Biochemist: How does the starting nanobody sit on its target, the protein with UniProt accession A3DCH1?

Target: NDLLYERTFDEGLCFPWHTCEDSGGKCDFAVVDVPGEPGNKAFRLTVIDKGQNKWSVQMRHRGITLEQGHTYTVRFTIWSDKSCRVYAKIGQMGEPYTEYWNNNWNPFNLTPGQKLTVEQNFTMNYPTDDTCEFTFHLGGELAAGTPYYVYLDDVSLYDP

Starting binder: QLQLVESGGGLVQPGGSLRLSCEASGFTFSSYSMSWYRQAPGKQRELVAFISSGGSTNYAYSVKGRFTISRDNAKNTVYLQMNSLRPEDTAIYYCARDRGTPWGTEDYWGKGTPVTVSS

Co-folded model of the target and the binder:
Amino acid sequence: NDLLYERTFDEGLCFPWHTCEDSGGKCDFAVVDVPGEPGNKAFRLTVIDKGQNKWSVQMRHRGITLEQGHTYTVRFTIWSDKSCRVYAKIGQMGEPYTEYWNNNWNPFNLTPGQKLTVEQNFTMNYPTDDTCEFTFHLGGELAAGTPYYVYLDDVSLYDP
Amino acid sequence: QLQLVESGGGLVQPGGSLRLSCEASGFTFSSYSMSWYRQAPGKQRELVAFISSGGSTNYAYSVKGRFTISRDNAKNTVYLQMNSLRPEDTAIYYCARDRGTPWGTEDYWGKGTPVTVSS
């Protein structure tokens, strides 16, 4: 059972994925064809201004409930046309902003021309929480020289 | 101080139309994305429509083709044009400037405007 409503973007749809701009961050989005992969599309974030903070530019999926005691598999493929970092997390979309998965607080490094596929498990040890989001922070010190693109594809949050 | 004030809700028959407005103050409106959410009784608040600072839009499947989000940066206002309304659209509709900070501190939601679609 997958908790995400949109995972492959292959029909040209991206809802409920959307962006966030904060503290001087500026970005936009589109669903685009992946070169050399007929029928495959990806969510493309354009990072226009990095802003002041890591969270100043985000792409995110809300409407997630994590159930206590469940072990989830997080999977996504992400890449960029520039060398940059991305901080990925699954956690509360409001106070106190608890992070239930965040790659042990480590951003991922993206290298131009190389797709990164991430697959990890985590267990929800907190009480069931229906206020969760899956978000990627790309602002501030995480960013490369703007403007540039970050692509997301084949994203999943699976509950077996 | 940041304020979002929704208006335009009301009672409407199925098939009818409403236009919601959200007037923003206390921040540089043109620099931020804006959203409409709704919450029906006994349900969680859900994203309905999104508009980026650059004007790109995204819609929930249940409203796509019927609802249109737009913004007027000169008036610091975001709109939701709701056409072909159905009873399942009954909810309180909230305008939001979604939070980006891990220090959640301020509520960026309006008080909401109720919409009832009923004969």
């Amino acid at each position: 059972n997958d908790l995400l409503y949109e995972r492959t973007f292959d029909e040209g749809l991206c809802f409920p994925w959307h962006t966030c701009e904060d503290s001087g961050g500026k970005c936009d989005f589109a669903v685009v064809d992946v070169p050399g992969e007929p029928g495959n599309k990806a969510f493309r974030l354009t990072v226009i201004d990095k802003g002041q903070n890591k969270w100043s530019v985000q792409m995110r999926h809300r409407g997630i409930t994590l159930e206590q005691g469940h072990t989830y598999t997080v999977r996504f493929t992400i890449w960029s046309d520039k060398s940059c970092r991305v901080y990925a997390k699954i956690g509360q979309m409001g106070e106190p902003y608890t992070e239930y998965w965040n790659n042990n607080w480590n951003p991922f490094n993206l290298t131009p021309g190389q797709k990164l596929t991430v697959e990890q498990n985590f267990t929800m040890n907190y009480p069931t929480d229906d206020t969760c989001e899956f978000t990627f922070h790309l602002g501030g010190e995480l960013a490369a020289g703007t403007p540039y693109y970050v692509y997301l594809d084949d994203v999943s949050l699976y509950d077996p | 101080q940041l304020q979002l004030v929704e208006s335009g809700g009301g009672l409407v028959q199925p098939g009818g139309s409403l236009r919601l407005s959200c007037e923003a103050s206390g921040f540089t409106f043109s620099s931020y994305s804006m959203s409409w959410y709704r919450q029906a009784p006994g349900k969680q608040r859900e994203l309905v429509a999104f508009i980026s600072s650059g004007g790109s839009t995204n819609y929930a499947y249940s409203v796509k083709g019927r609802f249109t989000i737009s913004r007027d940066n000169a008036k610091n206002t975001v709109y939701l044009q709701m056409n072909s309304l159905r009873p399942e659209d009954t909810a309180i509709y909230y305008c939001a400037r979604d939070r980006g900070t891990p220090w959640g501190t301020e509520d960026y939601w309006g008080k909401g405007t109720p919409v009832t679609v009923s004969s």

Structural biologist: All structures and binding effects here are computed, not measured. Numbering runs sequentially along each chain, without an antibody scheme. The binder's CDR2 loop lies against target H18, T19 and F29 and hydrogen-bonds to E21 and D28. CDR3 reaches target D22, W55 and R60, while the framework touches F15, R62 and D130.

Biochemist: What happens in the first trial, S56→T + N58→T + Y61→D + R97→K?

Structural biologist: Binder S56 contacts target D28 and F29, and N58 meets target C14, F15, W17 and F29; the other two lack steady partners. Predicted affinity increases, making this the baseline. T56 keeps its contacts, T58 retains target F15 and F29, and D61 hydrogen-bonds to target Y5. That bond may help, but no mutation is isolated.

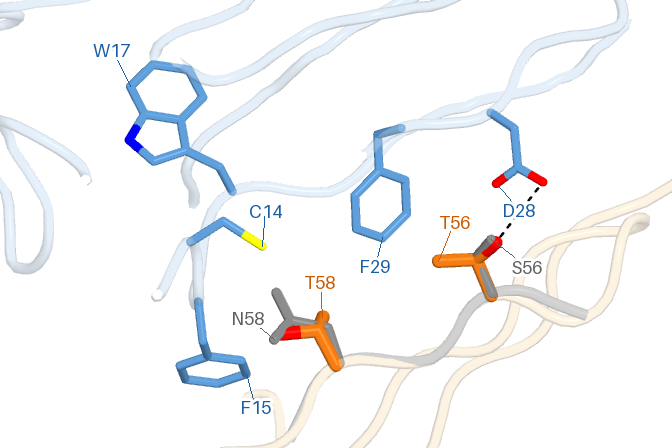
N58→T and S56→T, old side chains gray and new orange, with target C14, F15, W17, D28 and F29 in blue. Here and below, any dashes link polar atoms that lie close in one sampled model; only those that persist from model to model count as bonds in the text.

Biochemist: What about T56→S + T105→E?

Structural biologist: T56 contacts target D28 and F29; T105 rests on target C20 and hydrogen-bonds to Q58 and R60. This is expected to be a weaker binder, so the baseline stands. No reliable pose emerges, though glutamate might be repelled by nearby target D22.

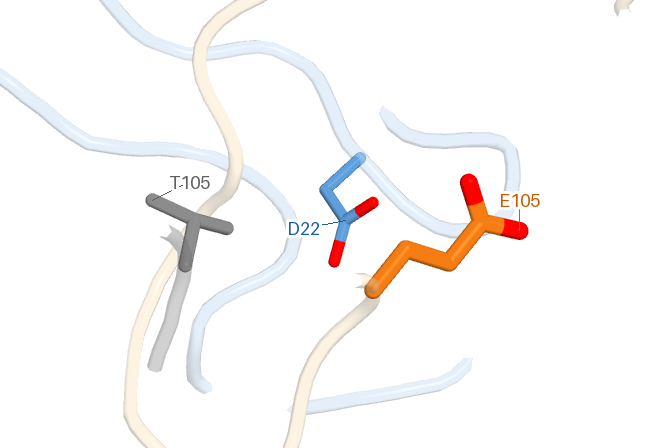
T105→E with target D22, the old binder overlaid on the new pose.

Biochemist: And F50→H?

Structural biologist: F50 lies against target H18, T19 and F29. The variant is less likely to bind, by the model, and is dropped. Histidine keeps these neighbours and hydrogen-bonds to T19, but contacts with target Y5 and W55 are lost elsewhere. The patch probably prefers a nonpolar ring.

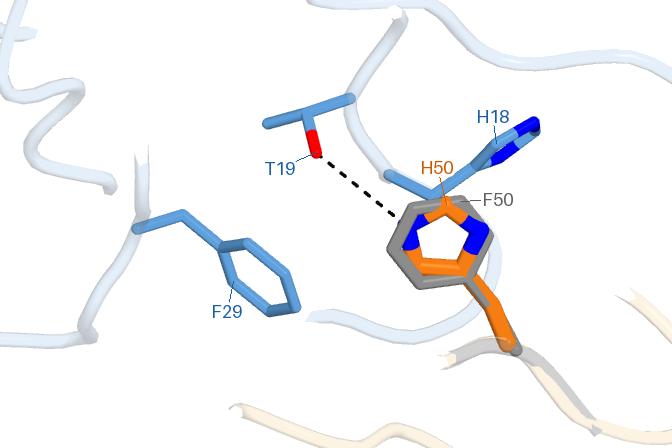
F50→H with target H18, T19 and F29.

Biochemist: How does T56→S + G100→K fare?

Structural biologist: T56 sits by target D28 and F29, and the G100 backbone bonds to target D22. Predicted affinity decreases sharply, and neither mutation is kept. Without a dependable pose, I can only suggest that lysine is too long for this part of CDR3.

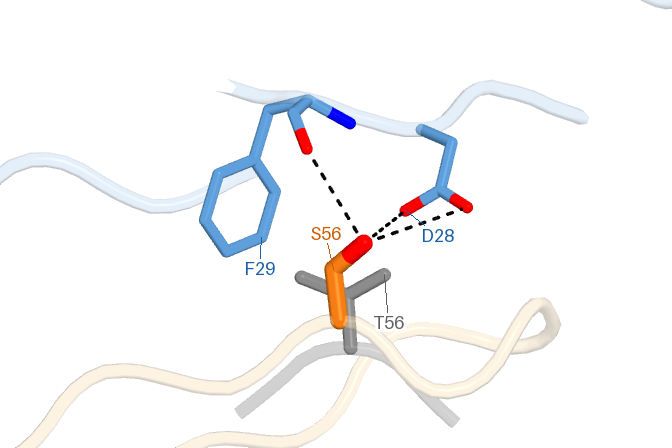
T56→S with target D28 and F29.

Biochemist: What about T56→S + T105→I?

Structural biologist: Again T56 meets target D28 and F29, and T105 meets target C20, Q58 and R60. The result is expected to be a much stronger binder and becomes the baseline. S56 adds a hydrogen bond to target F29's backbone. I105 nestles against target C20, D22 and W55, its backbone bonding to target Y97. Since T56→S also appears in two losing trials, its partner mutation seems to matter, here perhaps through better packing.

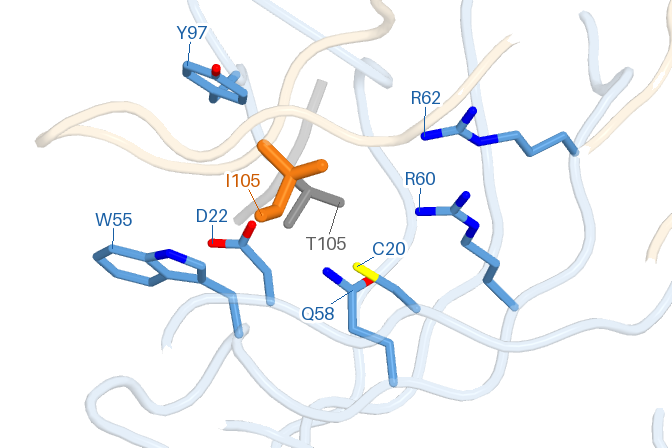
T105→I with target C20, D22, W55, Q58, R60 and Y97.

Biochemist: And S33→H + S52→R + I105→V?

Structural biologist: The serines hydrogen-bond to target E21 and D28 respectively, and I105 touches target C20, D22, W55 and Y97. By the model, this variant is far less likely to bind, so it is discarded. Its placement is uncertain; larger side chains may not fit where the serines approach those acids.

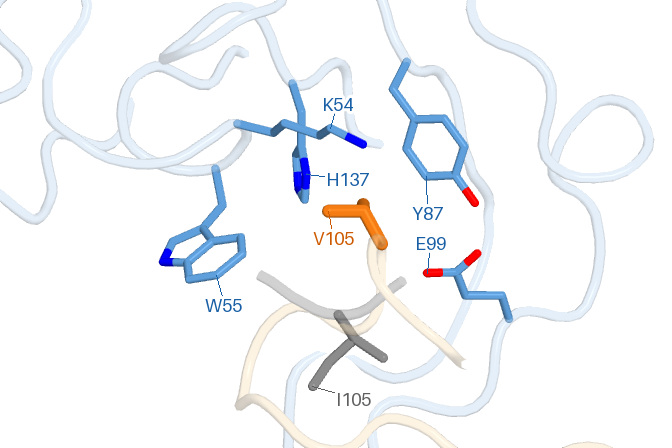
I105→V with target K54, W55, Y87, E99 and H137, the old binder overlaid on the new pose.

Biochemist: What does S56→K + D98→W + D107→S do?

Structural biologist: S56 bonds to target D28 and F29, while D98 and D107 form salt bridges with target R60 and R62. Predicted affinity decreases greatly, leaving the baseline in place. There is no trustworthy pose, but removing both acids that face the arginines is a plausible cause.

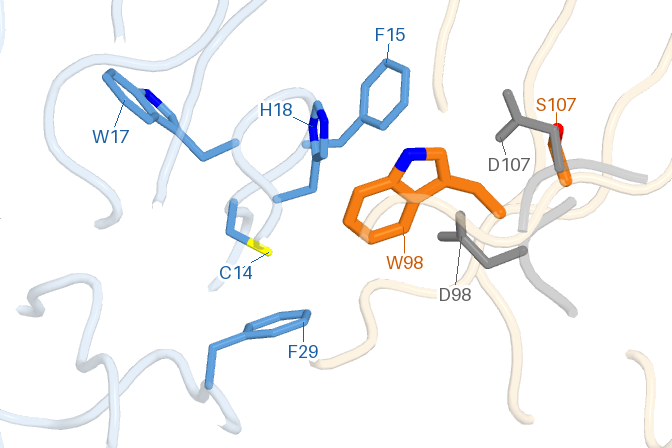
D98→W and D107→S with target C14, F15, W17, H18 and F29, the old binder overlaid on the new pose.

Biochemist: How about S35→T + G100→S + I105→T?

Structural biologist: S35 has no steady partner, G100 bonds to target D22, and I105 contacts target C20, D22, W55 and Y97. This design is more likely to bind, by the model, and all three mutations carry forward. S100 adds hydrogen bonds to target D22 and S23, T105 trades packing against target W55 for a bond to Q58, and T35 remains unengaged. Small hydroxyl side chains may suit this polar patch, though their shares cannot be separated.

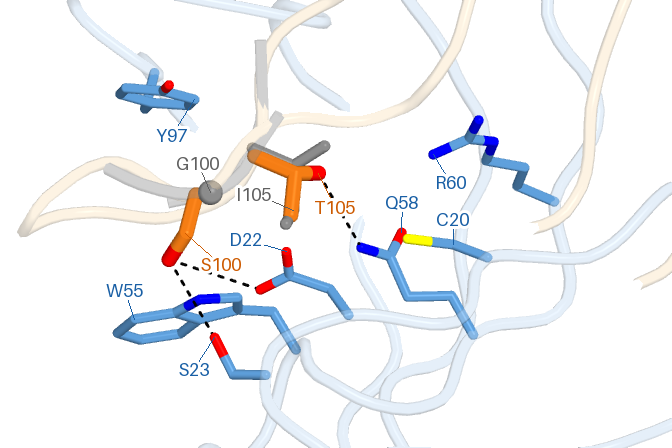
I105→T and G100→S with target C20, D22, S23, W55, Q58 and Y97.

Biochemist: And D107→E?

Structural biologist: D107 pairs with target R62. Predicted affinity is about the same, so the baseline stays. Glutamate makes the same salt bridge, suggesting that charge matters more than length here.

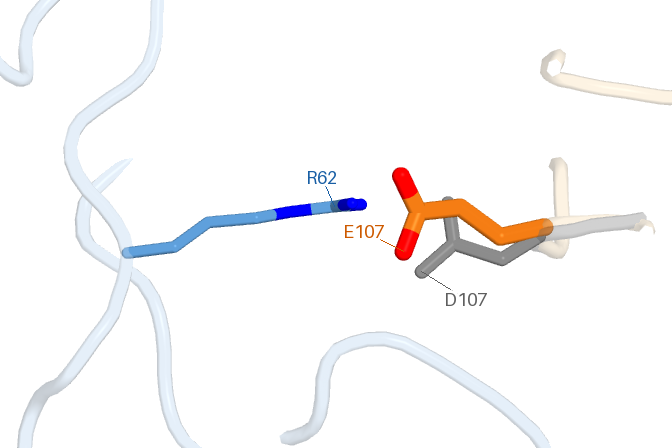
D107→E with target R62.

Biochemist: What happens with G104→W?

Structural biologist: The G104 backbone hydrogen-bonds to target W55. A much weaker binder is expected, and glycine stays. The complex cannot be placed with confidence; tryptophan may crowd the interface or prevent a bend that glycine allows.

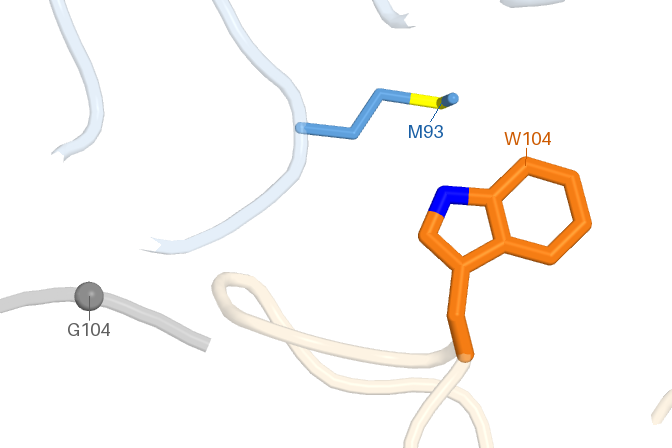
G104→W with target M93, the old binder overlaid on the new pose.

Biochemist: What about T35→Y?

Structural biologist: T35 makes no lasting target contact. The variant is about as likely to bind, by the model, and is not adopted. Tyrosine reaches target R60 with a hydrogen bond, possibly offset by lost contacts with target D130, K26 and C20.

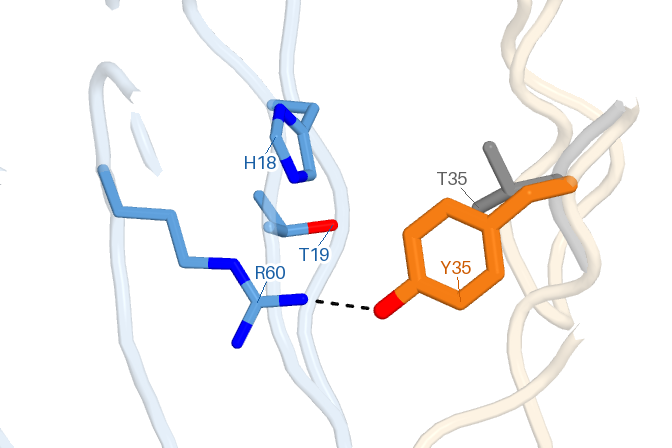
T35→Y with target H18, T19 and R60.

Biochemist: And S31→D + G54→S?

Structural biologist: S31 only grazes target E21, as G54 does target D28. Predicted affinity hardly moves, and the baseline holds. D31 remains peripheral and S54 settles against target D28, while bonds to target F29 and S23 disappear, perhaps cancelling any gain.

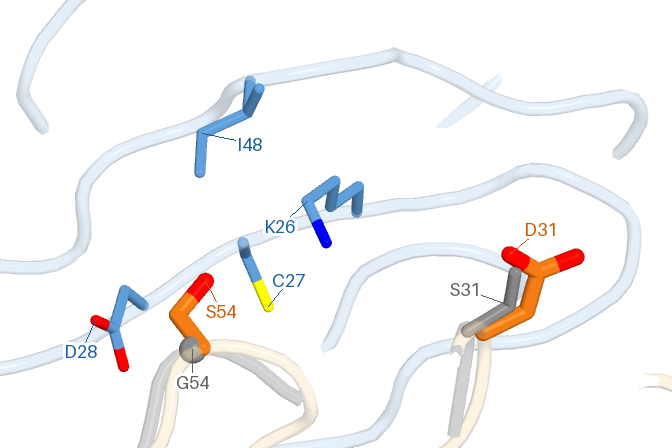
G54→S and S31→D with target K26, C27, D28 and I48.

Biochemist: What does the combination T35→Y + D107→E give?

Structural biologist: In the baseline, T35 lacks a partner and D107 pairs with target R62. Predicted affinity increases slightly, and this becomes the baseline. Y35 leans on target H18 and bonds to R60, while E107 keeps the salt bridge. Contacts with target D130, C20 and Q58 are lost, so it is unclear why two individually neutral mutations help together.

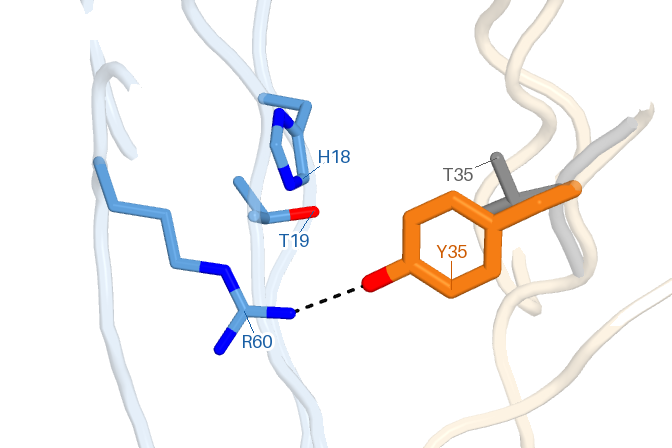
T35→Y with target H18, T19 and R60.

Biochemist: How does S31→D + Y35→S + G54→Y compare?

Structural biologist: S31 and G54 skim target E21 and D28, and Y35 engages target H18 and R60. It is expected to be a comparable binder, so nothing is carried forward. D31 forms a salt bridge with target K26, and Y54 covers target K26, C27, D28 and I48. S35 loses the tyrosine's contacts, which may balance those gains.

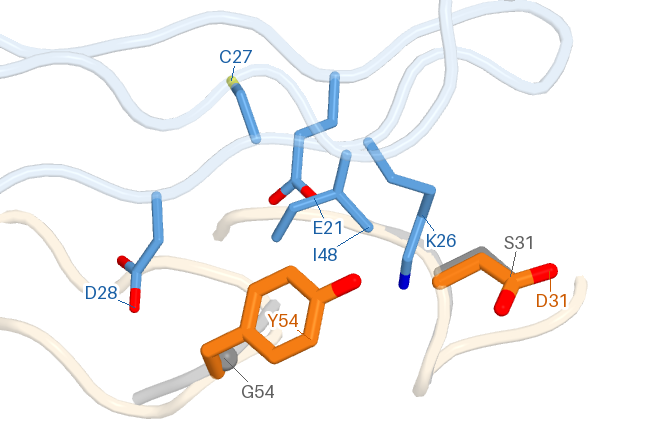
G54→Y and S31→D with target E21, K26, C27, D28 and I48.

Biochemist: And S31→D + Y35→S + G54→S?

Structural biologist: The old contacts are the same: Y35 with target H18 and R60, the others lightly with target E21 and D28. Predicted affinity is essentially unchanged, and the baseline remains. S35 has no partner, D31 stays marginal, and S54 rests on target D28. Binder Q44 regains its bond to target D130, which may compensate.

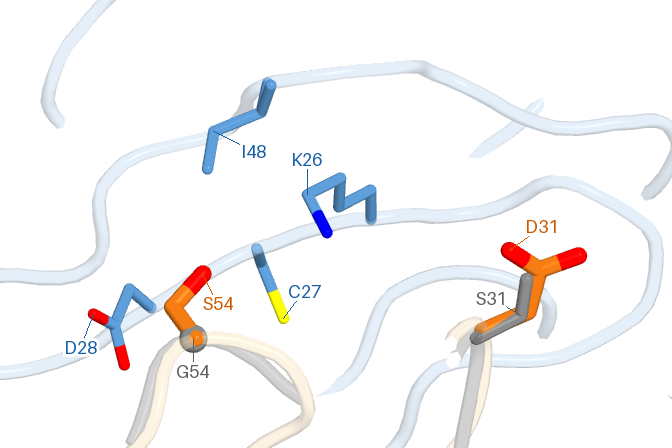
G54→S and S31→D with target K26, C27, D28 and I48.

Biochemist: What about S31→D + Y35→S + D98→E?

Structural biologist: S31 brushes target E21, Y35 meets target H18 and R60, and D98 touches target C20 and pairs with R60. This variant is far less likely to bind, by the model, and is set aside. D31 stays marginal and S35 loses contact, while E98 keeps its partners and adds a salt bridge to target R62. The contacts do not explain so large a drop. Glutamate is the likeliest cause, since the other two mutations are tolerated alongside changes at binder position 54.

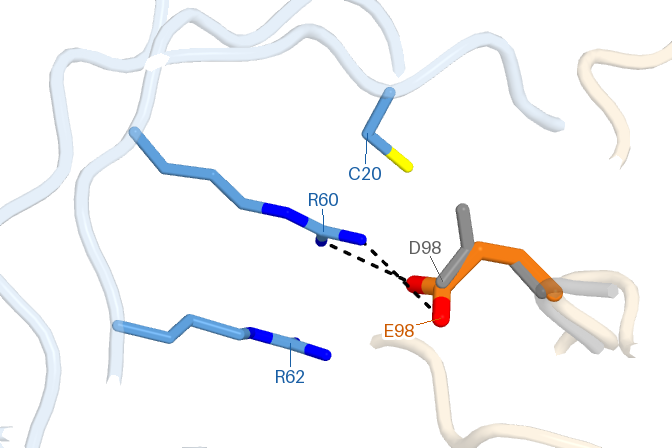
D98→E with target C20, R60 and R62.

Biochemist: Which design is best overall?

Structural biologist: The baseline reached with T35→Y + D107→E, which has a confidently predicted interface and is expected to be a much stronger binder than the start. Its net mutations are S35→Y + N58→T + Y61→D + R97→K + G100→S + D107→E.

Final binder: QLQLVESGGGLVQPGGSLRLSCEASGFTFSSYSMYWYRQAPGKQRELVAFISSGGSTTYADSVKGRFTISRDNAKNTVYLQMNSLRPEDTAIYYCAKDRSTPWGTEEYWGKGTPVTVSS

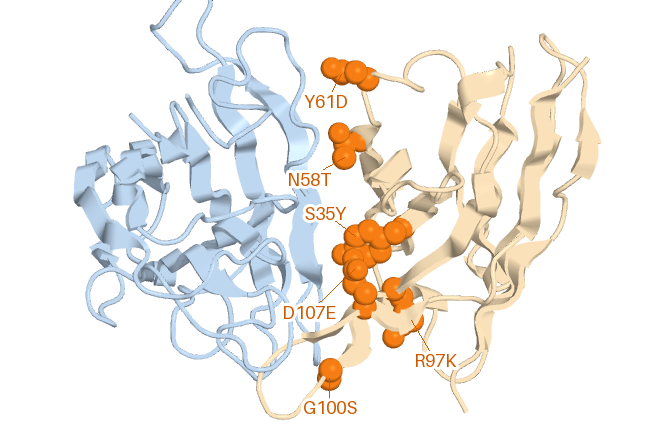
The final complex, target pale blue and binder pale orange, with side chains that differ from the start as orange spheres.

Biochemist: What does this target want from a binder?

Structural biologist: The predictions favor a nonpolar ring at binder position 50, against target H18, T19 and F29, with serines at binder 33, 52, 53 and 56 bonding to target E21 and D28. Binder T58 and D61 extend the interface to target F15 and Y5.

In CDR3, they favor acids facing target R60 and R62: aspartate at binder 98 and either acid at 107. Serine at binder 100 suits target D22 and S23, glycine is preferred to tryptophan at 104, and threonine or isoleucine fits at 105. Binder positions 31, 35 and 54 appear tolerant.

They argue against binder H50 and W104 and, less directly because those mutations come in groups, against binder E98, K100, E105, bulky replacements for the serines at 33, 52 and 56, and removal of both acids at 98 and 107.